The site on archaeal elongation factor 1-beta posed a mixed chemical problem. Its strands and loops offered greasy side chains, exposed backbone groups and a few charges, so a binder had to cover nonpolar surface without stranding polar atoms. The binder was a nanobody with three binding loops, CDR1 to CDR3, numbered here sequentially along the chain and not by an antibody scheme.

Target: MGQVLLTFEIMPNGLEVDLDTMRKGVETKISGFCKIEQVEIKPIAFGLKALMMNIVVEDEEGMMDRVEAEIGSVEGVQSARVFALNKI

Starting nanobody: QVQLQESGGGLVQAGGSLRLSCAASGNIDSNYVMGWYRQAPGKEREFVAGILNGSTDYADSVKGRFTISRDNAKNTVYLQMNSLKPEDTAVYYCAAFFILSGQDYWGQGTQVTVSS

Computed backbone of the complex, before any changes:
Amino acid sequence: MGQVLLTFEIMPNGLEVDLDTMRKGVETKISGFCKIEQVEIKPIAFGLKALMMNIVVEDEEGMMDRVEAEIGSVEGVQSARVFALNKI
Amino acid sequence: QVQLQESGGGLVQAGGSLRLSCAASGNIDSNYVMGWYRQAPGKEREFVAGILNGSTDYADSVKGRFTISRDNAKNTVYLQMNSLKPEDTAVYYCAAFFILSGQDYWGQGTQVTVSS
Repeated sequence: MGQVLLTFEIMPNGLEVDLDTMRKGVETKISGFCKIEQVEIKPIAFGLKALMMNIVVEDEEGMMDRVEAEIGSVEGVQSARVFALNKI
Repeated sequence: QVQLQESGGGLVQAGGSLRLSCAASGNIDSNYVMGWYRQAPGKEREFVAGILNGSTDYADSVKGRFTISRDNAKNTVYLQMNSLKPEDTAVYYCAAFFILSGQDYWGQGTQVTVSS
């Protein structure tokens, strides 16, 4: 079956959170089992910006939940959710 | 369900001060970013100030003059506006954004008019 491309929307827990620092924290947490393809910053509201992160993982049961949990444990992250999913 | 009601707008002379209030109905917790936008006649609505978990952000045009704050016990957000200029004349809207769903909520707006 192969791999899955996940697009995560990652929200910071404060308006002054340094998104580059938060991005590096996420990369440190997940690079051991994920390949990060693309990262973009998306304006949301009230000065809040999200990281949009495209991540390739193995198509295994529970992998999406694992990635969500690892991203959610990163300092500065309020929430992480799958915005899009594509099998590849 | 969140409803927002602004108050405190009015007419003030340049250099003066006003404090806007935004009372929220419903349970507002740490997953809501709240803030203020304004819209002057003939212009697009622009960001003024936001607050999330004690963290604040301001438009450059109001930094040092405006202060946003939140009183969780009163479920109310404030905008203290000092050193007001005629350019600050606008309808000021309180708004809230629920981070977990993306749902936004808006008040009806309150007019602020700064005269020379």

Nothing was measured in a laboratory: every structure and every outcome was computed. Each mutant was made from, and compared with, the best design so far, called the reference. All edits were in the binder.

## Mutant 1: three loops

The edits were p.Asn31Ser, p.Ser55Arg and p.Ala95Arg. Asn31 had hydrogen-bonded to target Gln78, Ser55 to the backbone of target Leu15 and Glu16, and Ala95 had rested against target Phe46. Predicted affinity was far lower than for the reference. No reliable pose emerged; arginines may have crowded spaces suited to small residues.

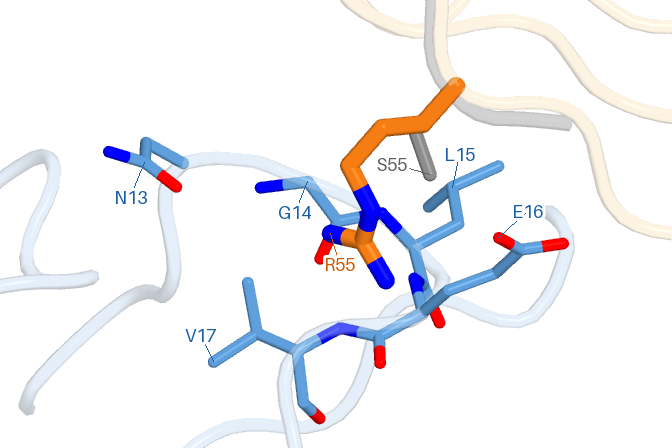
Edit p.Ser55Arg near target Gly14, Leu15 and Glu16, with the mutant overlaid on the earlier pose (old side chain gray, new orange, target blue). Each close-up shows one of several predicted models, with close polar atoms joined by dashes; a bond that most other predictions lack is treated as absent in the text.

## Mutant 2: threonine at 52

The edit p.Leu52Thr replaced a leucine lying against target Asn13, Gly14 and Leu15. This form was predicted to perform far worse. Its placement was uncertain, perhaps because threonine was too short to cover that loop.

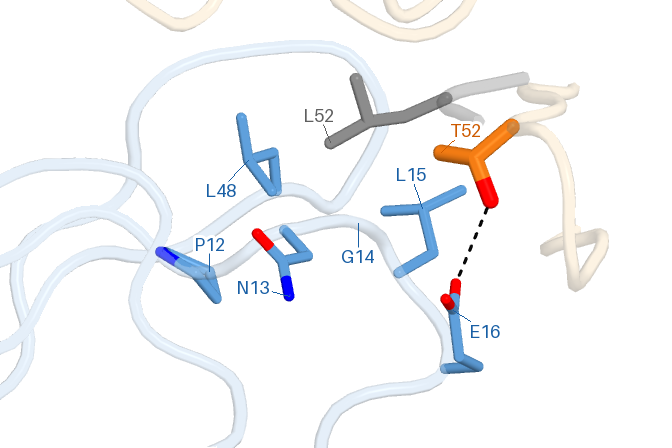
Edit p.Leu52Thr beside target Asn13, Gly14 and Leu15.

## Mutant 3: proline at 52

The same leucine was changed by p.Leu52Pro. Introducing proline lowered predicted binding sharply, again without a dependable pose. Proline also lacks reach, and may have distorted CDR2.

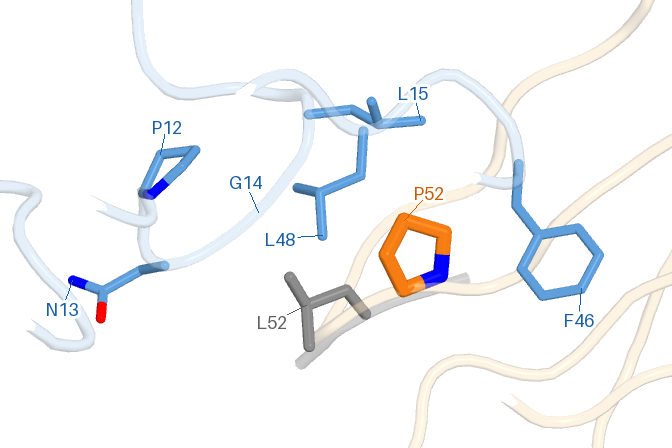
Edit p.Leu52Pro beside target Asn13, Gly14 and Leu15.

## Mutant 4: positions 56, 95 and 96

This mutant combined p.Thr56Met, p.Ala95Ile and p.Ala96Phe. Thr56 had grazed target Leu15 and Glu16; Ala95 had contacted target Phe46, which Ala96 only brushed. The edits disfavored modelled binding. No trustworthy pose resulted, so crowding around Phe46 was only a possible explanation.

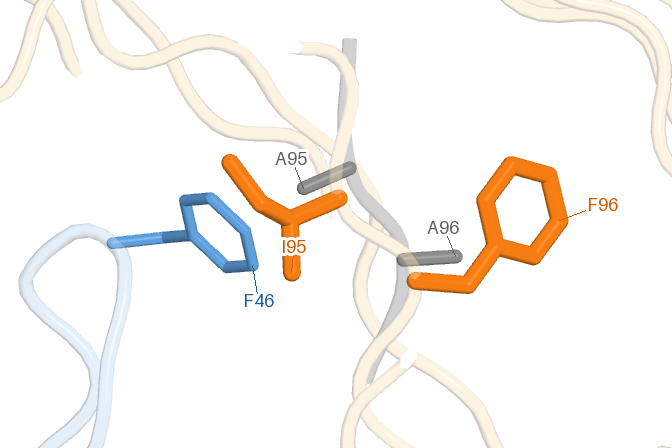
Edits p.Ala95Ile and p.Ala96Phe near target Phe46.

## Mutant 5: positions 53 and 97

The edits were p.Asn53Asp and p.Phe97Tyr. Asn53 had hydrogen-bonded to the target's Asn13 backbone and Gln78, while Phe97 had covered target Ile44, Ala45, Phe46 and Leu48. The mutant underperformed the reference in the prediction and could not be placed reliably. Aspartate lacks asparagine's side-chain hydrogen-bond donor, but neither edit was isolated.

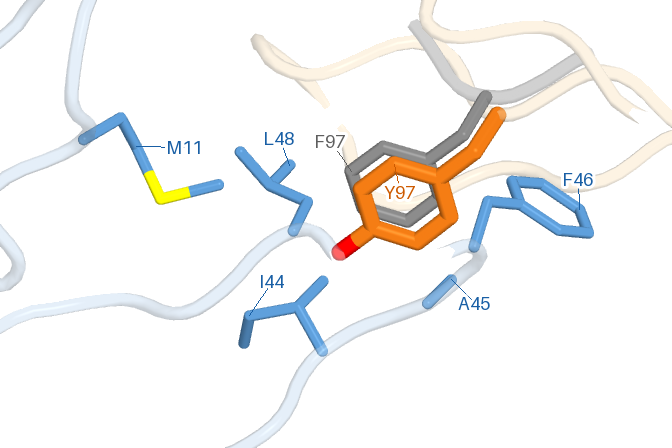
Edit p.Phe97Tyr near target Ile44, Ala45, Phe46 and Leu48.

## Mutant 6: tyrosine at 52

With p.Leu52Tyr, an aromatic ring replaced the leucine on target Asn13, Gly14 and Leu15. Predicted affinity was higher, and this became the reference. Tyr52 kept those contacts, added target Pro12 and Leu48, and hydrogen-bonded to the Pro12 backbone. A longer side chain with a polar tip apparently suited this loop, outweighing hydrogen bonds lost by binder Tyr37, Asn53 and Ser55.

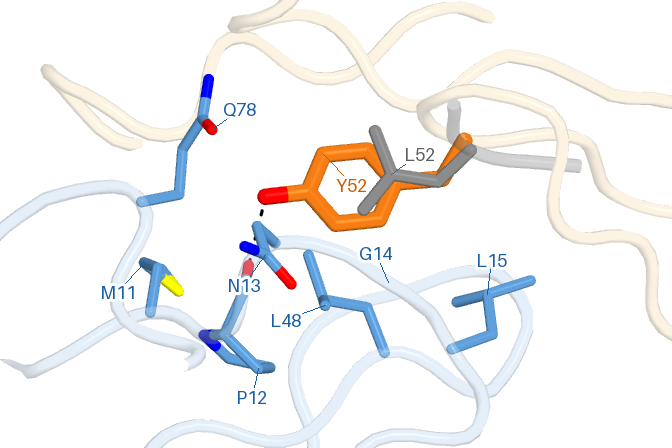
Edit p.Leu52Tyr among target Pro12, Asn13, Gly14, Leu15 and Leu48.

## Mutant 7: positions 57 and 99

Here p.Asp57Tyr accompanied p.Ile99Pro. Asp57 had skimmed target Leu15, Phe46 and Gly47, and Ile99 had leaned on target Met11 and Gln78. This form was computed to perform on a par with the reference, which stayed. The pose changed: Tyr57 now bonded to the target's Pro12 backbone and covered that loop, while Pro99 merely grazed target Ile44. Gains and losses may have cancelled.

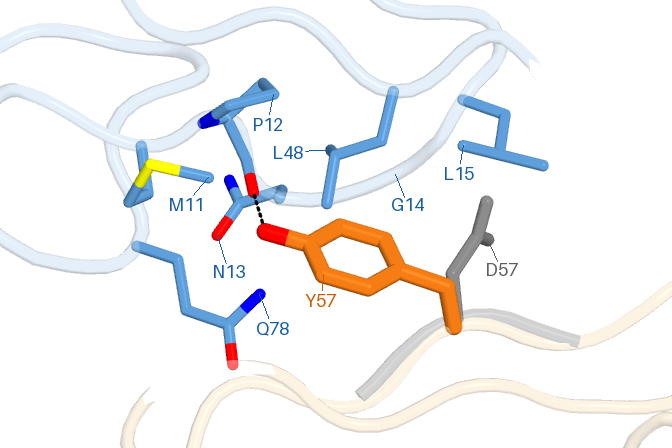
Edit p.Asp57Tyr near target Pro12, Leu15 and Leu48, with the old binder overlaid on the new pose.

## Mutant 8: positions 35, 97 and 99

The edits were p.Gly35Tyr, p.Phe97Met and p.Ile99Leu. Gly35 had brushed target Phe46, Phe97 had contacted target Ile44 and Ala45, and Ile99 target Met11 and Gln78. Introducing them lowered predicted binding. Tyr35 reached Phe46 but binder Tyr37 lost it, suggesting displacement. Met97 kept only Ile44, and Leu99 only Met11.

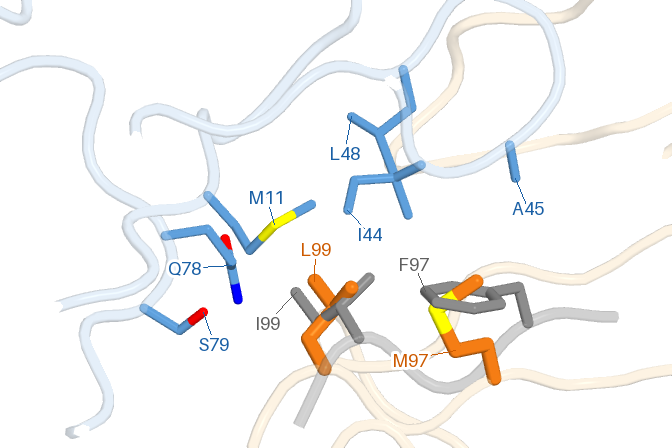
Edits p.Ile99Leu and p.Phe97Met near target Met11, Ile44 and Gln78.

## Mutant 9: positions 57 and 104

Two acids were replaced, by p.Asp57Arg and p.Asp104Met. Asp57 had only skimmed the target, and Asp104 had made no lasting contact. The pair strongly favored modelled binding and became the reference. Arg57 formed a salt bridge with target Glu16 and lay against target Leu15 and Gly47. Met104 covered target Ala45 and Phe46, and binder Tyr37 regained its bond to the Phe46 backbone. Charge pairing and nonpolar burial probably both helped, though their shares were unknown.

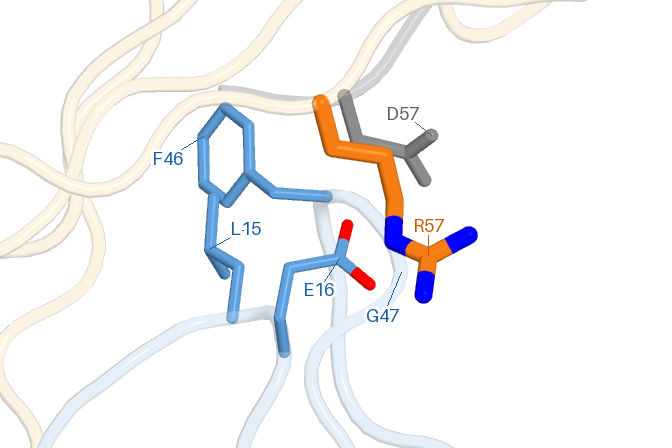
Edit p.Asp57Arg beside target Leu15, Glu16 and Gly47.

## Mutant 10: positions 35 and 97

This mutant carried p.Gly35Asn and p.Phe97Tyr. Gly35 had bordered target Phe46, and Phe97 had touched target Met11, Ile44 and Phe46. It fell far short of the reference in predicted binding. Tyr97 retained only Ile44. Asn35 met Phe46 while binder Tyr37 lost both its packing and its hydrogen bond there, again suggesting that a side chain at 35 intruded.

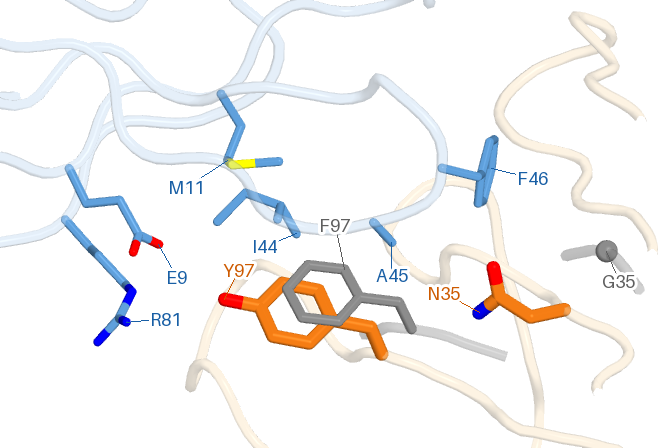
Edits p.Phe97Tyr and p.Gly35Asn near target Met11, Ile44 and Phe46.

## Mutant 11: positions 30 and 99

The edits were p.Ser30Asn and p.Ile99Val. Ser30 had bonded to target Gln78 through backbone and side chain, and Ile99 had contacted target Met11 and Gln78. Predicted affinity was similar, so the reference stayed. Asn30 kept the backbone bond and Val99 kept Met11. New backbone bonds, from Val99 to target Ser79 and binder Ser101 to target Arg81, perhaps offset the losses.

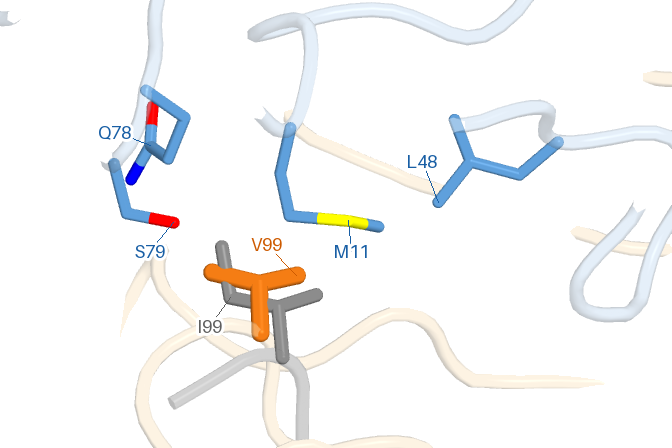
Edit p.Ile99Val near target Met11, Gln78 and Ser79.

## Mutant 12: positions 35, 55 and 100

Larger residues entered through p.Gly35Trp, p.Ser55Met and p.Leu100Trp. Gly35 had bordered target Phe46, Ser55 had touched target Gly14 and bonded to the Leu15 backbone, and Leu100 had grazed target Ser79 and Arg81. This form was predicted to perform far worse. No credible pose remained; steric crowding was a plausible cause.

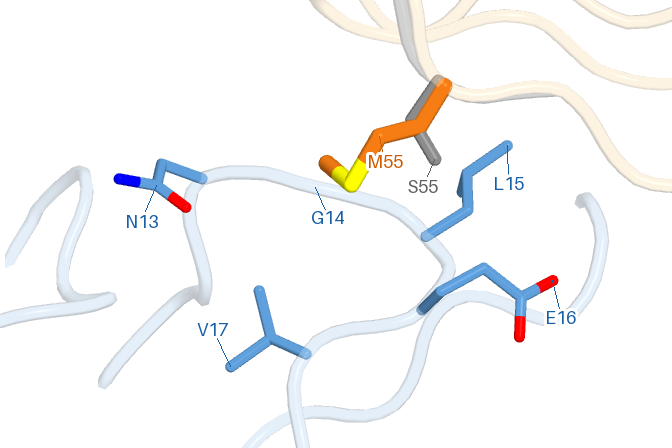
Edit p.Ser55Met near target Gly14, Leu15 and Glu16, with the mutant overlaid on the earlier pose.

## Mutant 13: CDR2

The edits were p.Tyr52Leu, p.Ser55Glu and p.Arg57Lys. Tyr52 had spanned the target's Pro12 loop and Leu48, Ser55 had bordered target Gly14 and Leu15, and Arg57 had paired with target Glu16. Introducing them greatly lowered predicted binding. Leu52 lost Pro12 and Leu48, Lys57 made no salt bridge, and Glu55 put an acid beside Glu16. Each could have contributed.

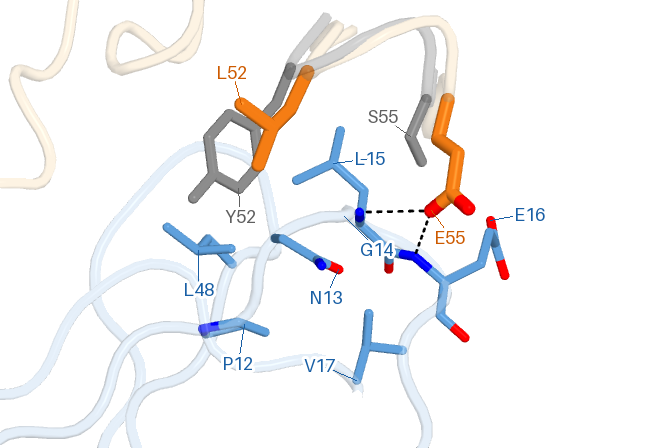
Edits p.Tyr52Leu and p.Ser55Glu near target Pro12, Leu15 and Glu16.

## Mutant 14: positions 34, 56 and 97

This mutant combined p.Met34Leu, p.Thr56Leu and p.Phe97Tyr. Met34 had brushed target Phe46, Thr56 target Leu15 and Glu16, and Phe97 had contacted target Met11, Ile44 and Phe46. The edits favored modelled binding, and all three passed into the new reference. Both leucines stayed peripheral and Tyr97 lost Met11, so these contacts did not explain the gain. Tyr97 was evidently acceptable here, making its partner edits the likelier culprits in mutants 5 and 10.

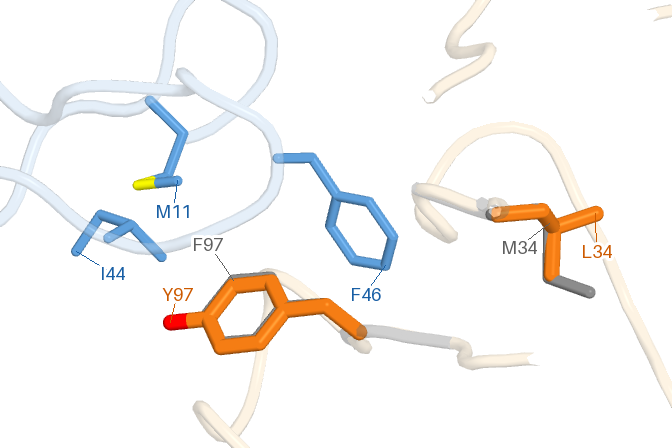
Edits p.Phe97Tyr and p.Met34Leu near target Met11, Ile44 and Phe46.

## Mutant 15: positions 31, 33 and 57

The edits were p.Asn31Ser, p.Val33Thr and p.Arg57Lys. Asn31 had bonded to target Gln78, Val33 had contacted target Phe46, and Arg57 had held target Glu16, Gly47 and Leu15, including the Leu15 backbone. The mutant badly underperformed the reference in the prediction. Thr33 kept Phe46 and added target Leu48, but binder positions 30 and 31 both released Gln78, and Lys57 kept only Gly47. Losing two polar anchors probably explained the drop.

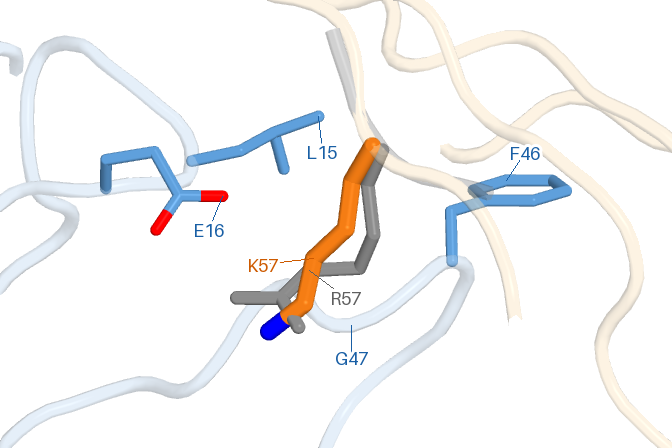
Edit p.Arg57Lys beside target Leu15, Glu16 and Gly47.

## Mutant 16: positions 34, 56 and 99

The edits were p.Leu34Tyr, p.Leu56Asn and p.Ile99Thr. Both leucines had been peripheral, while Ile99 had contacted target Met11 and Gln78. Predicted affinity was far lower. Thr99 kept only Met11, and binder Ser55 stopped packing against target Gly14 and Leu15. Similar losses were tolerated in mutant 11, so added polarity or altered loop shape may have mattered more.

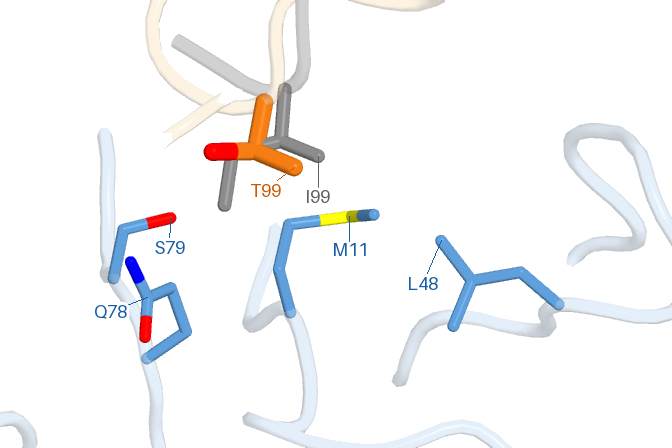
Edit p.Ile99Thr near target Met11 and Gln78.

## Mutant 17: positions 52, 57 and 97

This mutant carried p.Tyr52Leu, p.Arg57Glu and p.Tyr97Phe. Tyr52 had bonded to the target's Pro12 backbone, Arg57 had paired with target Glu16, and Tyr97 had covered target Ile44 and Phe46. It was computed to perform far worse. Phe97 touched more of the target, but Leu52 lost Pro12, and Glu57 sat close to Glu16, where like charges probably repelled.

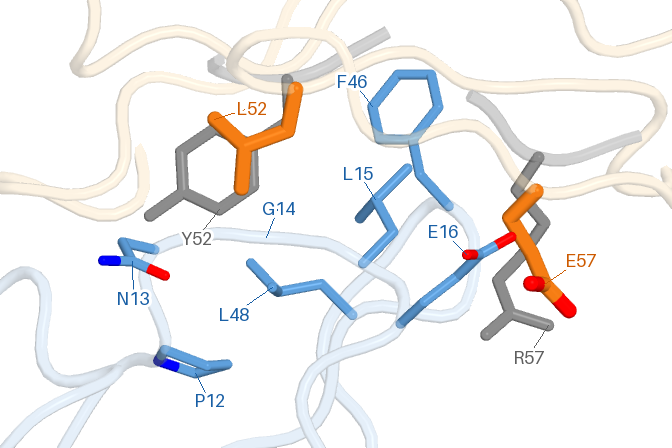
Edits p.Tyr52Leu and p.Arg57Glu near target Pro12, Leu15 and Glu16.

## Mutant 18: CDR2

The edits were p.Tyr52Leu, p.Asn53Ala and p.Arg57Lys. The old residues had bonded to the target backbone at Pro12, Asn13 and Leu15 respectively, with Arg57 also holding Glu16. Introducing them lowered predicted binding steeply. All those polar links vanished, suggesting that packing alone held this loop poorly.

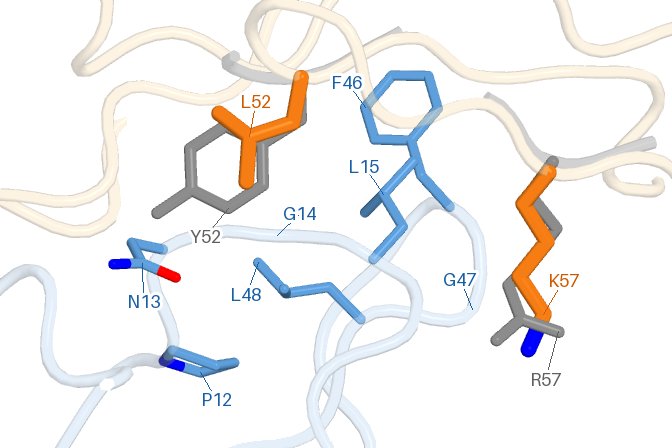
Edits p.Tyr52Leu and p.Arg57Lys near target Pro12, Asn13 and Leu15.

## Mutant 19: positions 34, 57 and 100

The edits were p.Leu34Met, p.Arg57Lys and p.Leu100Arg. Leu34 had grazed target Phe46, Leu100 target Ser79 and Arg81, and Arg57 had bonded to target Leu15 and Glu16. Together they disfavored modelled binding. Met34 stayed peripheral and Arg100 gained a backbone bond to Arg81, but Lys57 lost both polar links. Arginine's longer reach and multiple donors seemed to matter beyond its charge.

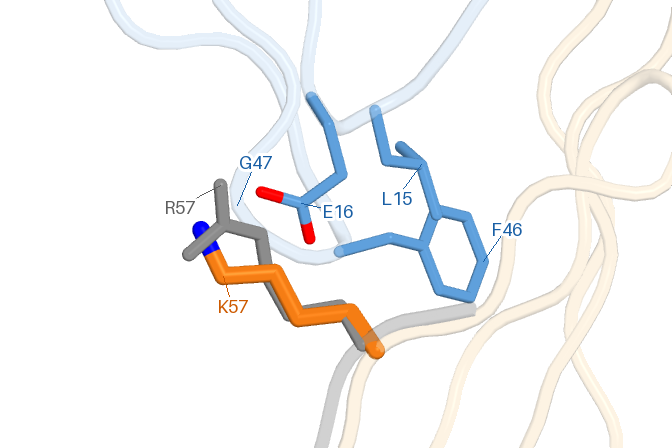
Edit p.Arg57Lys near target Leu15, Glu16 and Gly47.

## What the predictions favored

The best design was mutant 14, carrying p.Met34Leu, p.Leu52Tyr, p.Thr56Leu, p.Asp57Arg, p.Phe97Tyr and p.Asp104Met. It was predicted to bind far better than the starting nanobody, with a confidently modelled interface.

Final nanobody: QVQLQESGGGLVQAGGSLRLSCAASGNIDSNYVLGWYRQAPGKEREFVAGIYNGSLRYADSVKGRFTISRDNAKNTVYLQMNSLKPEDTAVYYCAAYFILSGQMYWGQGTQVTVSS

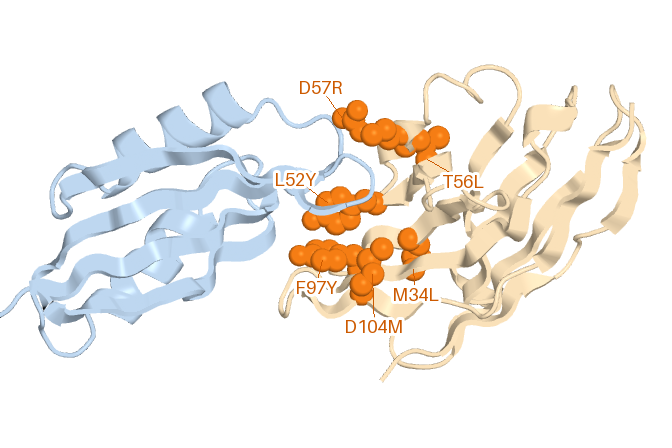
The final complex, with the target pale blue, the binder pale orange and side chains differing from the start as orange spheres.

Along the target's Pro12 to Glu16 stretch, the predictions favored binder side chains that both packed and hydrogen-bonded: tyrosine at 52, the only gain traced to a single edit, and arginine at 57, supported by Asn53 and a small Ser55. Target Phe46 and its neighbors suited a nonpolar enclosure of binder Val33, Tyr37, Phe47, Ala95, an aromatic ring at 97 and Met104. Binder Ser30 and Asn31 supplied hydrogen bonds to target Gln78, while isoleucine or valine at 99 covered target Met11.

The predictions argued against shorter residues at binder position 52. Mostly on the evidence of combined edits, they also disfavored lysine or an acid at 57, shortening Asn31, and enlarging Gly35, Ser55 or Ala95.